Variants of an antibody Fv against a bacterial helix-turn-helix protein

The target was a bacterial helix-turn-helix domain-containing protein: MNPRPLTDREQHLIDRYSYCQLGMTPQTFYAKWHVSQEAIAAICSRSTSTVRCWFRRGRSYRRPTAIDLRHLALMDFLLEHFEQMPPDLGTALCPPQQSKTEAQRRQKSIPP

The starting Fv, numbered sequentially along its heavy (H:) and light (L:) chains, was: VH: EVQLVESGGGLVQPGGSLRLSCAASGFTFSYFIMNWVRQAPGKGLEWVGQIRSKKDGGTTHYAESVKGRFTISRDDSKNSLYLQMNSLKTEDTAVYYCARQNPGTRSLAYWGQGTTVTVSS VL: DIVMTQTPLSLSVTPGQPASISCKSSQSVEAPYGIQYLNWVLQKPGQSPQRLIFEASKRASGVPDRFSGSGSGTDFTLKISRVEAEDVGVYYCMQTLEGVTFGQGTKLEIK

Predicted structure:
């Protein structure tokens, strides 16, 4: 199975995304949004113990990865622009588990 | 779609009182800092004051020019912001806007269309 | 109070030419970790104000990329690389570090 060629639009978007050294430190994100370390861990798909090390000083400090910084920067953008996002964005990015909703719909449509 | 709609403007004599309302829709009103901003005819924008969310203490803050005369309040159950204006002066003549302040960035991202207050004899 | 001073207060620009507006604050509008609470607002004739730039350099949704903001601390600049007829209006810088304070406004007109 051969990959299809990218369109010019798709290539442009990928290049912009890949060139963007977008990053936000956990310290900046916390100072701006005042969310818990558990929330930061969820945003970055990391354990709370890992995130705790990002806020320590001296030799206990652990540096977040470039991917962690990008997750925080992307969430910073999403938090600012929430109301301008398509209402179905969550479903589009995180499709529901296969089949099940049909049974739930039939159960809801049964009147007394 | 975020909407802010001001109302309650009108003509009032100096020393009078007026209450403005701002009806909000399209967002969870109770979570946001809300601001009043005014613009006198032919002049620039001037901040009037703000009210923080109840979750953040619900405190109010005012520009010196209106402190003691104006009171900002909110009713989260009605998605409404209010400005009570007492002891009105001719220099209070302006278009009054409500604006939602986004958390984190603190920018005034959404503005209403404004309501006009005229204070004259 | 943080005082915001804009220069110039008026601009007359030929379409297609660049424009630049300066904003200076009486004290730093920088928060911890370098967050700049400096915004640019545009009010087109007969319209409500609208957000243009936030955090000194970030464009609001729908703002064309010919608009750019820069600066830090007390000195900020808004640039329009190629002015178009739709850009006519009054541009305000606005700090949101402590309360809200606007500059005097800069009126942009087409020559």
């Amino acid at each position: 199975m051969n990959p299809r060629p990218l369109t010019d639009r798709e290539q442009h978007l990928i290049d912009r995304y890949s060139y963007c050294q977008l990053g936000m430190t956990p310290q900046t994100f916390y100072a701006k949004w005042h969310v818990s370390q558990e929330a930061i861990a969820a945003i970055c798909s990391r354990s709370t113990s890992t995130v705790r090390c990002w806020f320590r000083r001296g030799r206990s400090y652990r540096r977040p990865t470039a991917i962690d910084l990008r997750h925080l920067a992307l969430m910073d953008f999403l938090l600012e622009h929430f109301e301008q996002m398509p209402p179905d964005l969550g479903t589009a990015l995180c499709p529901p588990q296969q089949s099940k909703t049909e049974a739930q719909r039939r159960q809801k449509s049964i009147p007394p | 779609e975020v909407q802010l709609v001001e109302s309650g403007g009108g003509l009032v004599q100096p020393g009078g009182s007026l209450r403005l309302s701002c009806a909000a829709s399209g967002f969870t009103f109770s979570y946001f800092i809300m601001n009043w901003v005014r613009q006198a005819p032919g002049k620039g924008l001037e901040w009037v004051g703000q009210i923080r969310s109840k979750k953040d203490g619900g405190t109010t803050h005012y520009a010196e020019s209106v402190k003691g005369r104006f009171t900002i309040s909110r009713d989260d159950s009605k998605n409404s912001l209010y400005l009570q204006m007492n002891s009105l002066k001719t220099e209070d003549t302006a278009v009054y806007y409500c604006a939602r302040q986004n958390p984190g960035t603190r920018s005034l991202a959404y503005w209403g269309q404004g309501t006009t207050v005229t204070v004259s004899s | 109070d943080i005082v915001m001073t804009q220069t110039p207060l008026s601009l007359s620009v030929t379409p297609g030419q660049p424009a630049s507006i300066s904003c200076k604050s009486s004290q730093s509008v920088e928060a911890p970790y370098g967050i700049q609470y400096l915004n640019w607002v545009l009010q087109k004739p007969g319209q409500s104000p609208q957000r243009l730039i936030f955090e000194a350099s970030k464009r609001a949704s729908g703002v064309p990329d010919r608009f750019s903001g820069s600066g830090s601390g007390t000195d900020f600049t808004l640039k329009i690389s190629r002015v178009e007829a739709e850009d006519v209006g009054v541009y305000y810088c606005m700090q949101t570090l402590e309360g809200v304070t606007f500059g005097q406004g800069t009126k942009l007109e087409i020559k």

All structures and effects on binding described here were computed, and are plausible estimates rather than measurements.

The first candidate put leucine in place of L:Ile35, a CDR-L1 residue that lay against Thr28 and Lys32 (target residues carry no prefix). The predicted result was an improvement. Leucine kept only the Lys32 contact, and H:Thr105 stopped touching that lysine, so the contacts did not explain the gain. This design became the template, the best so far and the basis for further swaps.

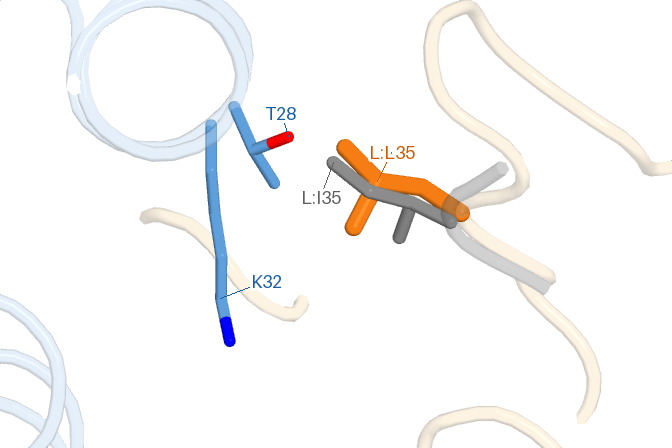
Leucine (orange) in place of L:Ile35 (gray), with target Thr28 and Lys32 in blue. Here and below, any dashes link polar atoms that lie close in one sampled model; a bond that most other predictions lack is treated as absent in the text.

Next came tyrosine in place of H:Gly104, which grazed Lys32 and Trp33 from CDR-H3. With this swap included, the binder was expected to fall far short of the template. No reliable binding pose emerged, perhaps because the ring had no room.

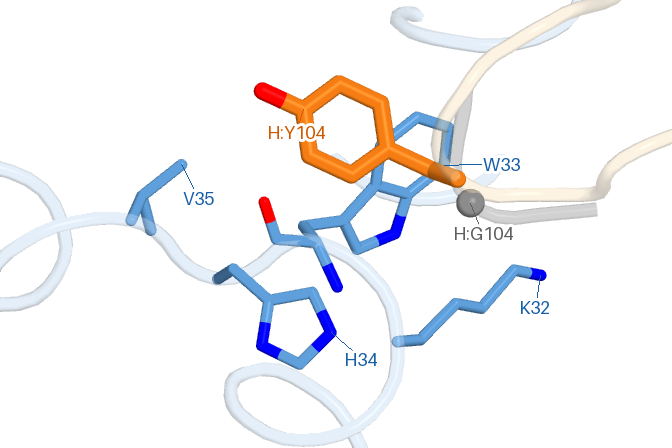
Tyrosine in place of H:Gly104, overlaid on the template's pose near Lys32, Trp33, His34 and Val35.

The third candidate had alanine in place of the same H:Gly104. After this swap, the modelled hold on the target was far looser, again without a dependable pose. Alanine adds only a methyl group, suggesting either very tight space or a backbone shape that favors glycine.

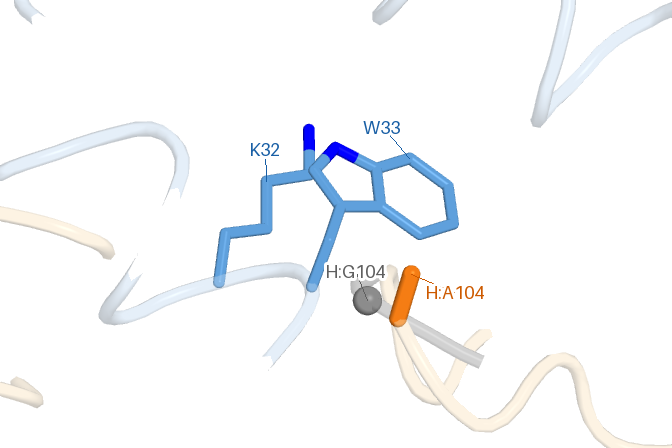
Alanine in place of H:Gly104, overlaid on the template's pose beside Lys32 and Trp33.

The fourth combined asparagine in place of H:Arg100, which formed a salt bridge from CDR-H3 to Glu83, with glutamate in place of L:Phe54, a framework residue resting on Glu80 and His81. The pair was predicted to make a much looser binder, which could not be placed with confidence. A carboxylate beside Glu80 may have been repelled, but the two effects were not separated.

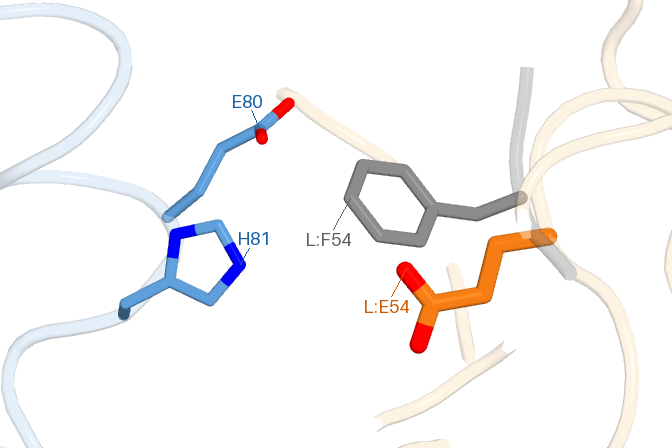
Glutamate in place of L:Phe54, with Glu80 and His81.

The fifth put arginine in place of H:Asn102 and tryptophan in place of L:Tyr33. The CDR-H3 asparagine had touched and hydrogen-bonded to Glu80, while the CDR-L1 tyrosine lay across Gln27, Thr28 and Ala31. With both present, the binder greatly underperformed the template in the prediction. Its pose was uncertain; either larger side chain might have crowded its site.

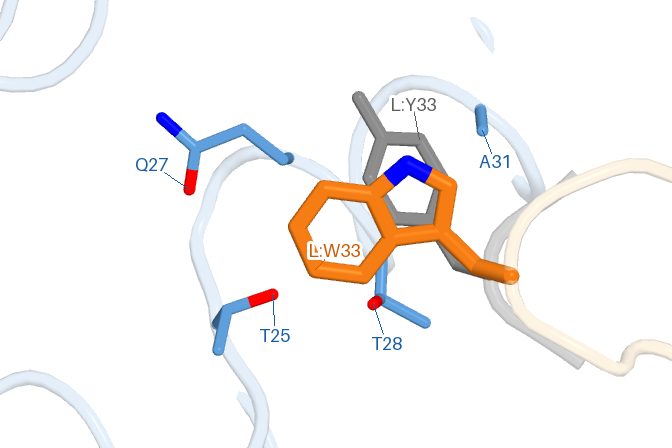
Tryptophan in place of L:Tyr33, overlaid on the template's pose near Gln27, Thr28 and Ala31.

The sixth carried serine in place of H:Thr105, which touched and hydrogen-bonded to Glu80 from CDR-H3, and lysine in place of L:Pro32, a CDR-L1 residue without lasting target contact. Relative to the template, the computed interaction was stronger. Serine kept the hydrogen bond, the new lysine found no steady partner, and H:Asn102 gained a bond to the Glu80 backbone. The smaller serine may have let the loop settle, although neither swap could be credited alone. Both entered the template.

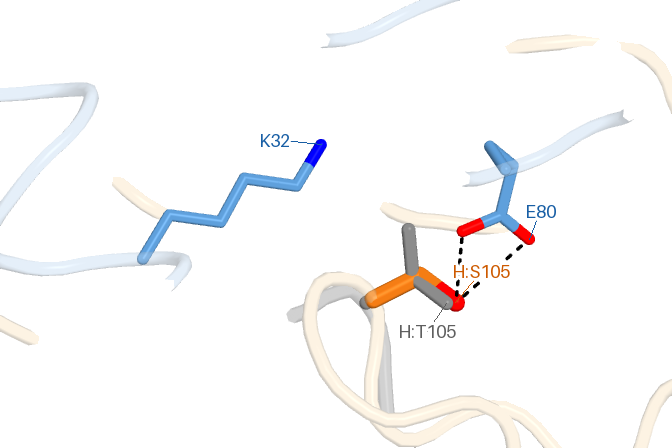
Serine in place of H:Thr105, with target Lys32 and Glu80.

The seventh placed tryptophan in place of H:Gly104, still in glancing contact with Lys32 and Trp33. The prediction was a large setback, with no trustworthy pose. Small and large replacements had now fared alike, consistent with a need for glycine.

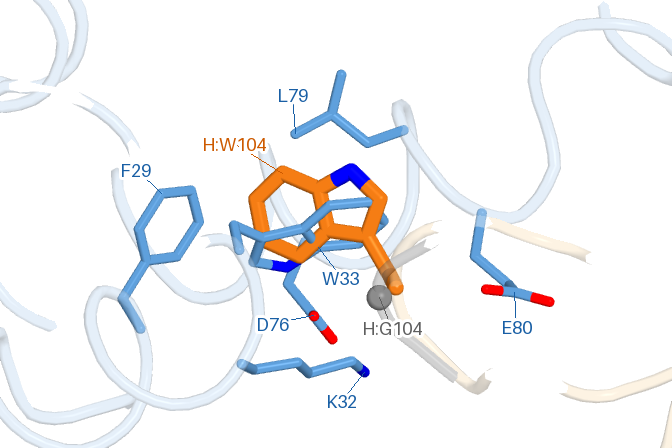
Tryptophan in place of H:Gly104, overlaid on the template's pose near Lys32, Trp33, Asp76 and Glu80.

The eighth had isoleucine in place of H:Thr28, a CDR-H1 residue with no consistent target contact. With this swap included, the binder was expected to track the template closely. Isoleucine did not engage the target either, which probably explained the result, and it was not kept.

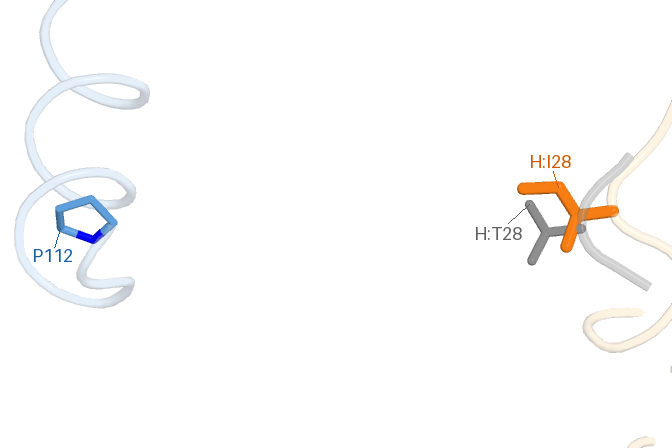
Isoleucine in place of H:Thr28, with target Pro112.

The ninth put leucine in place of L:Ser61, which touched Gln84 from CDR-L2. After this swap, the modelled binder held the target more tightly. Leucine reached Phe77 and His81 as well as Gln84, while H:Tyr110 lost its hydrogen bond to Gln84. These target residues lie on successive turns of a helix, and covering that face with a nonpolar side chain plausibly outweighed the lost bond. The swap joined the template.

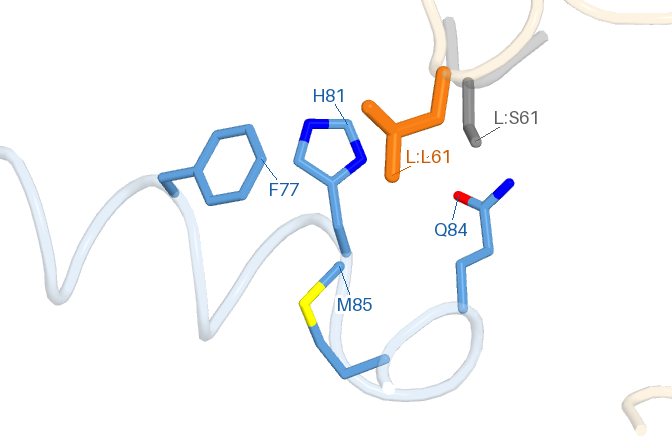
Leucine in place of L:Ser61, with Phe77, His81, Gln84 and Met85.

The tenth used phenylalanine in place of L:Tyr33, the ring against Gln27, Thr28 and Ala31. This was predicted to make the binder neither tighter nor looser. Phenylalanine met the same residues, suggesting that the hydroxyl contributed little. The template kept tyrosine.

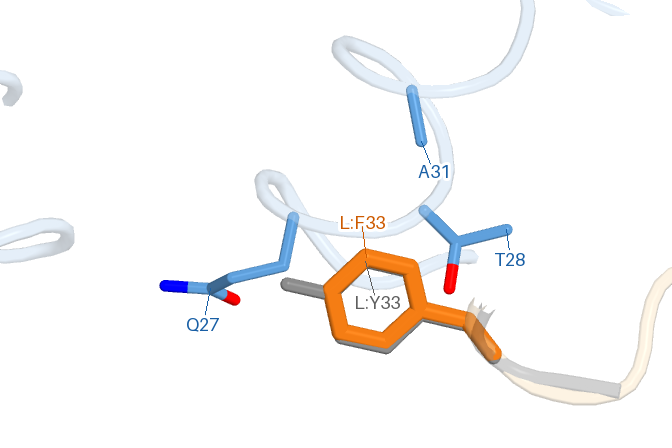
Phenylalanine in place of L:Tyr33, with Gln27, Thr28 and Ala31.

The eleventh paired methionine in place of H:Pro103, which leaned on Trp33 from CDR-H3, with alanine in place of the neighboring H:Gly104. With these in place, predicted binding fell far below the template's. The pose shifted: alanine pressed on Trp33, methionine had no stable contact, H:Asn102 lost its bond to the Glu80 backbone, and L:Leu61 left Phe77. Given its earlier result alone, alanine could have sufficed for the loss.

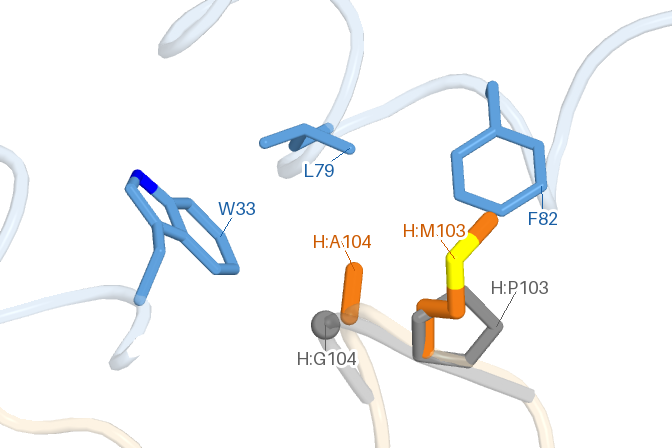
Methionine in place of H:Pro103 and alanine in place of H:Gly104 near Trp33, Leu79 and Phe82, with the template overlaid on the new pose.

The twelfth had tyrosine in place of L:Lys58, a CDR-L2 residue that formed a salt bridge with Asp76 while lying near the like charge of Lys32. The computed interaction was much weaker than the template's, and no clear pose was found. The salt bridge was presumably worth more than any relief from repulsion.

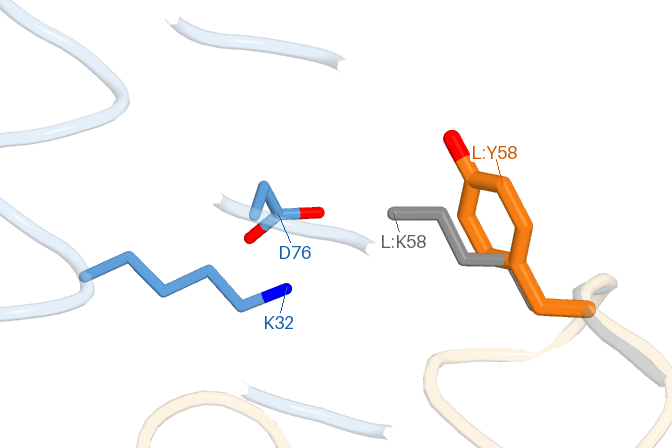
Tyrosine in place of L:Lys58, overlaid on the template's pose beside Lys32 and Asp76.

The thirteenth put glutamate in place of H:Arg100, the salt-bridge partner of Glu83. In the prediction, this was a neutral change. Like charges now sat together, and the loop's contacts rearranged. H:Asn102 traded its bonds to Glu80 for one to the Leu79 backbone and took over the Trp33 contact from H:Pro103, while H:Ser107 bonded to Glu80. These gains may have offset the lost bridge. The template retained arginine.

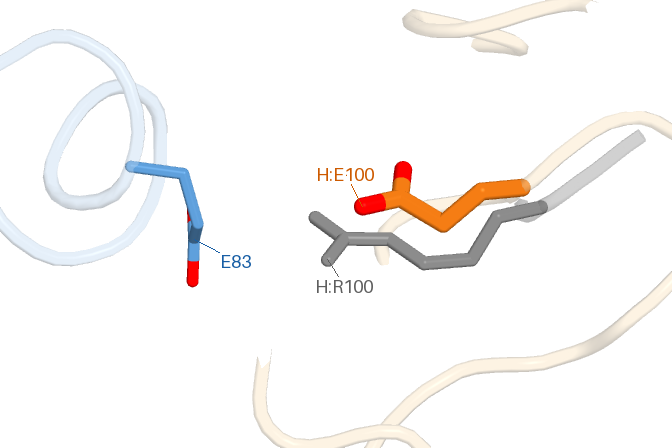
Glutamate in place of H:Arg100, with Glu83.

The fourteenth carried leucine in place of H:Pro103, which rested against Trp33. With leucine included, the binder was expected to stay level with the template. The new side chain only brushed Lys32, so proline's contact with Trp33 appeared dispensable. The swap was not adopted.

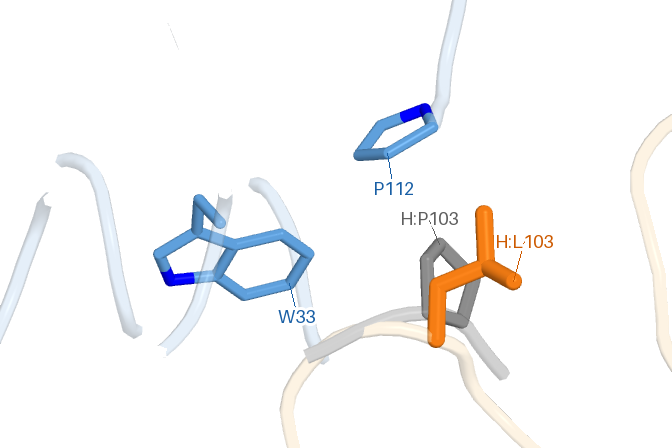
Leucine in place of H:Pro103, with Trp33 and Pro112.

The fifteenth combined valine in place of H:Asn102, hydrogen-bonded to the side chain and backbone of Glu80, with tryptophan in place of L:Lys58, the partner of Asp76. After these swaps, the modelled grip was looser than the template's. Valine merely touched Glu80, tryptophan made no persistent contact, and L:Glu55 came near the like charge of Glu80. Lost polar pairing at either site could have been responsible.

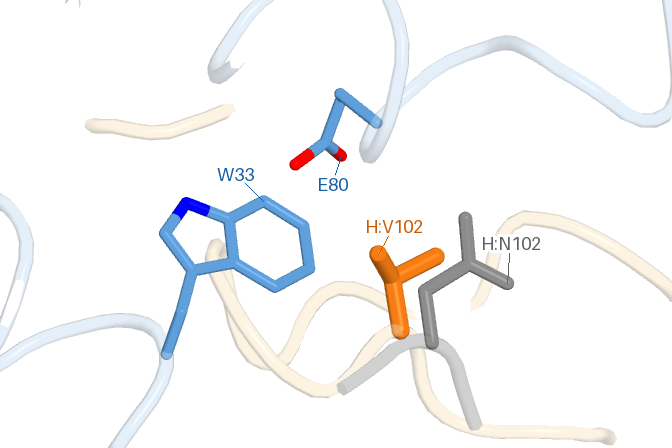
Valine in place of H:Asn102, with Trp33 and Glu80.

The sixteenth had aspartate in place of H:Ser105, which bonded to Glu80, and asparagine in place of L:Glu55, which formed a salt bridge from CDR-L2 to Lys32. Together they were predicted to give a far looser binder, with no convincing pose. Repulsion between aspartate and Glu80, loss of the bridge, or both may have been the cause.

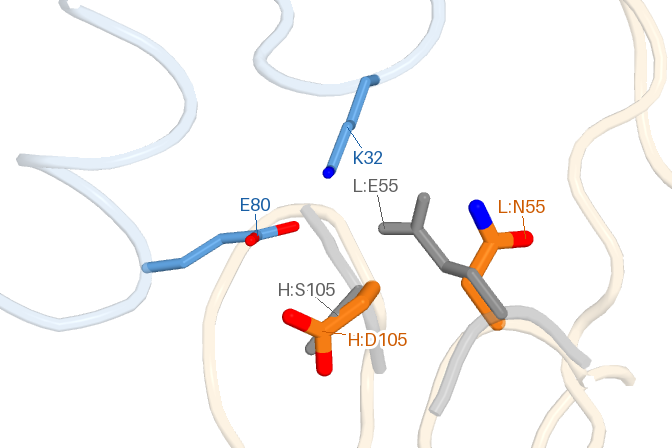
Aspartate in place of H:Ser105 and asparagine in place of L:Glu55, with Lys32 and Glu80.

The seventeenth put glycine in place of H:Ser105, again at Glu80, and the original isoleucine in place of L:Leu35, which by now touched both Thr28 and Lys32. With both present, the binder was computed to underperform the template by a wide margin. Isoleucine kept those contacts, but glycine lost the Glu80 bond and only skimmed Lys32. H:Asn102 also released the Glu80 backbone and L:Leu61 left Phe77, although H:Tyr110 met Gln84. The missing hydroxyl may have unsettled the loop, but isoleucine had also been less favored earlier.

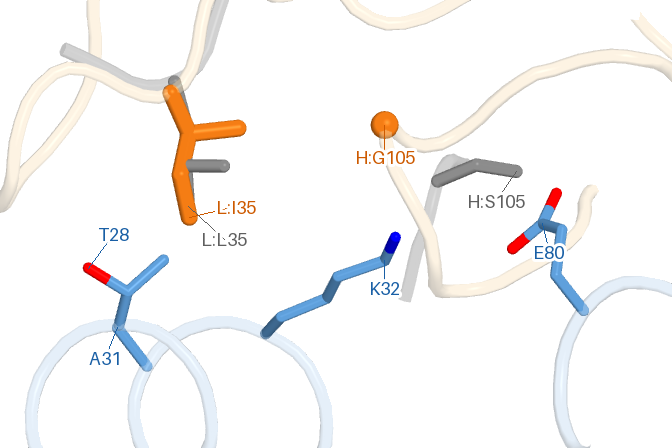
Glycine in place of H:Ser105 and isoleucine in place of L:Leu35, with Thr28, Ala31, Lys32 and Glu80.

The best design overall was the ninth candidate: VH: EVQLVESGGGLVQPGGSLRLSCAASGFTFSYFIMNWVRQAPGKGLEWVGQIRSKKDGGTTHYAESVKGRFTISRDDSKNSLYLQMNSLKTEDTAVYYCARQNPGSRSLAYWGQGTTVTVSS VL: DIVMTQTPLSLSVTPGQPASISCKSSQSVEAKYGLQYLNWVLQKPGQSPQRLIFEASKRALGVPDRFSGSGSGTDFTLKISRVEAEDVGVYYCMQTLEGVTFGQGTKLEIK

It carried L:Leu35, H:Ser105, L:Lys32 and L:Leu61, and was predicted to bind far better than the start, with moderate confidence in the modelled interface.

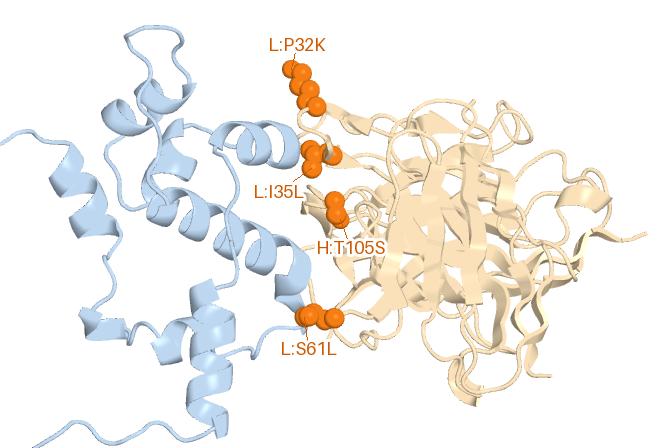
The final complex, with the target pale blue, the binder pale orange, and side chains that differ from the start as orange spheres.

Against this target, the predictions favored polar partners around Glu80: an amide at H:Asn102 and a small hydroxyl side chain at H:Ser105, alongside the salt bridge from the framework residue L:Arg51, which was never varied. They also favored complementary charges, with L:Lys58 facing Asp76 and, less certainly, L:Glu55 facing Lys32. Nonpolar contacts flanked these pairs. Leucine was preferred at L:61, against Phe77, His81 and Gln84, and at L:35, against Thr28 and Lys32. L:Phe54 lay on Glu80 and His81, and either tyrosine or phenylalanine served at L:33.

The predictions argued most clearly against replacing H:Gly104 or giving up the charge of L:Lys58. Acidic side chains beside Glu80 also looked unfavorable, though they were tried only in paired swaps. H:Thr28, H:Arg100 and H:Pro103 each tolerated a replacement, the last two showing that a contact seen in a model need not be essential to predicted binding.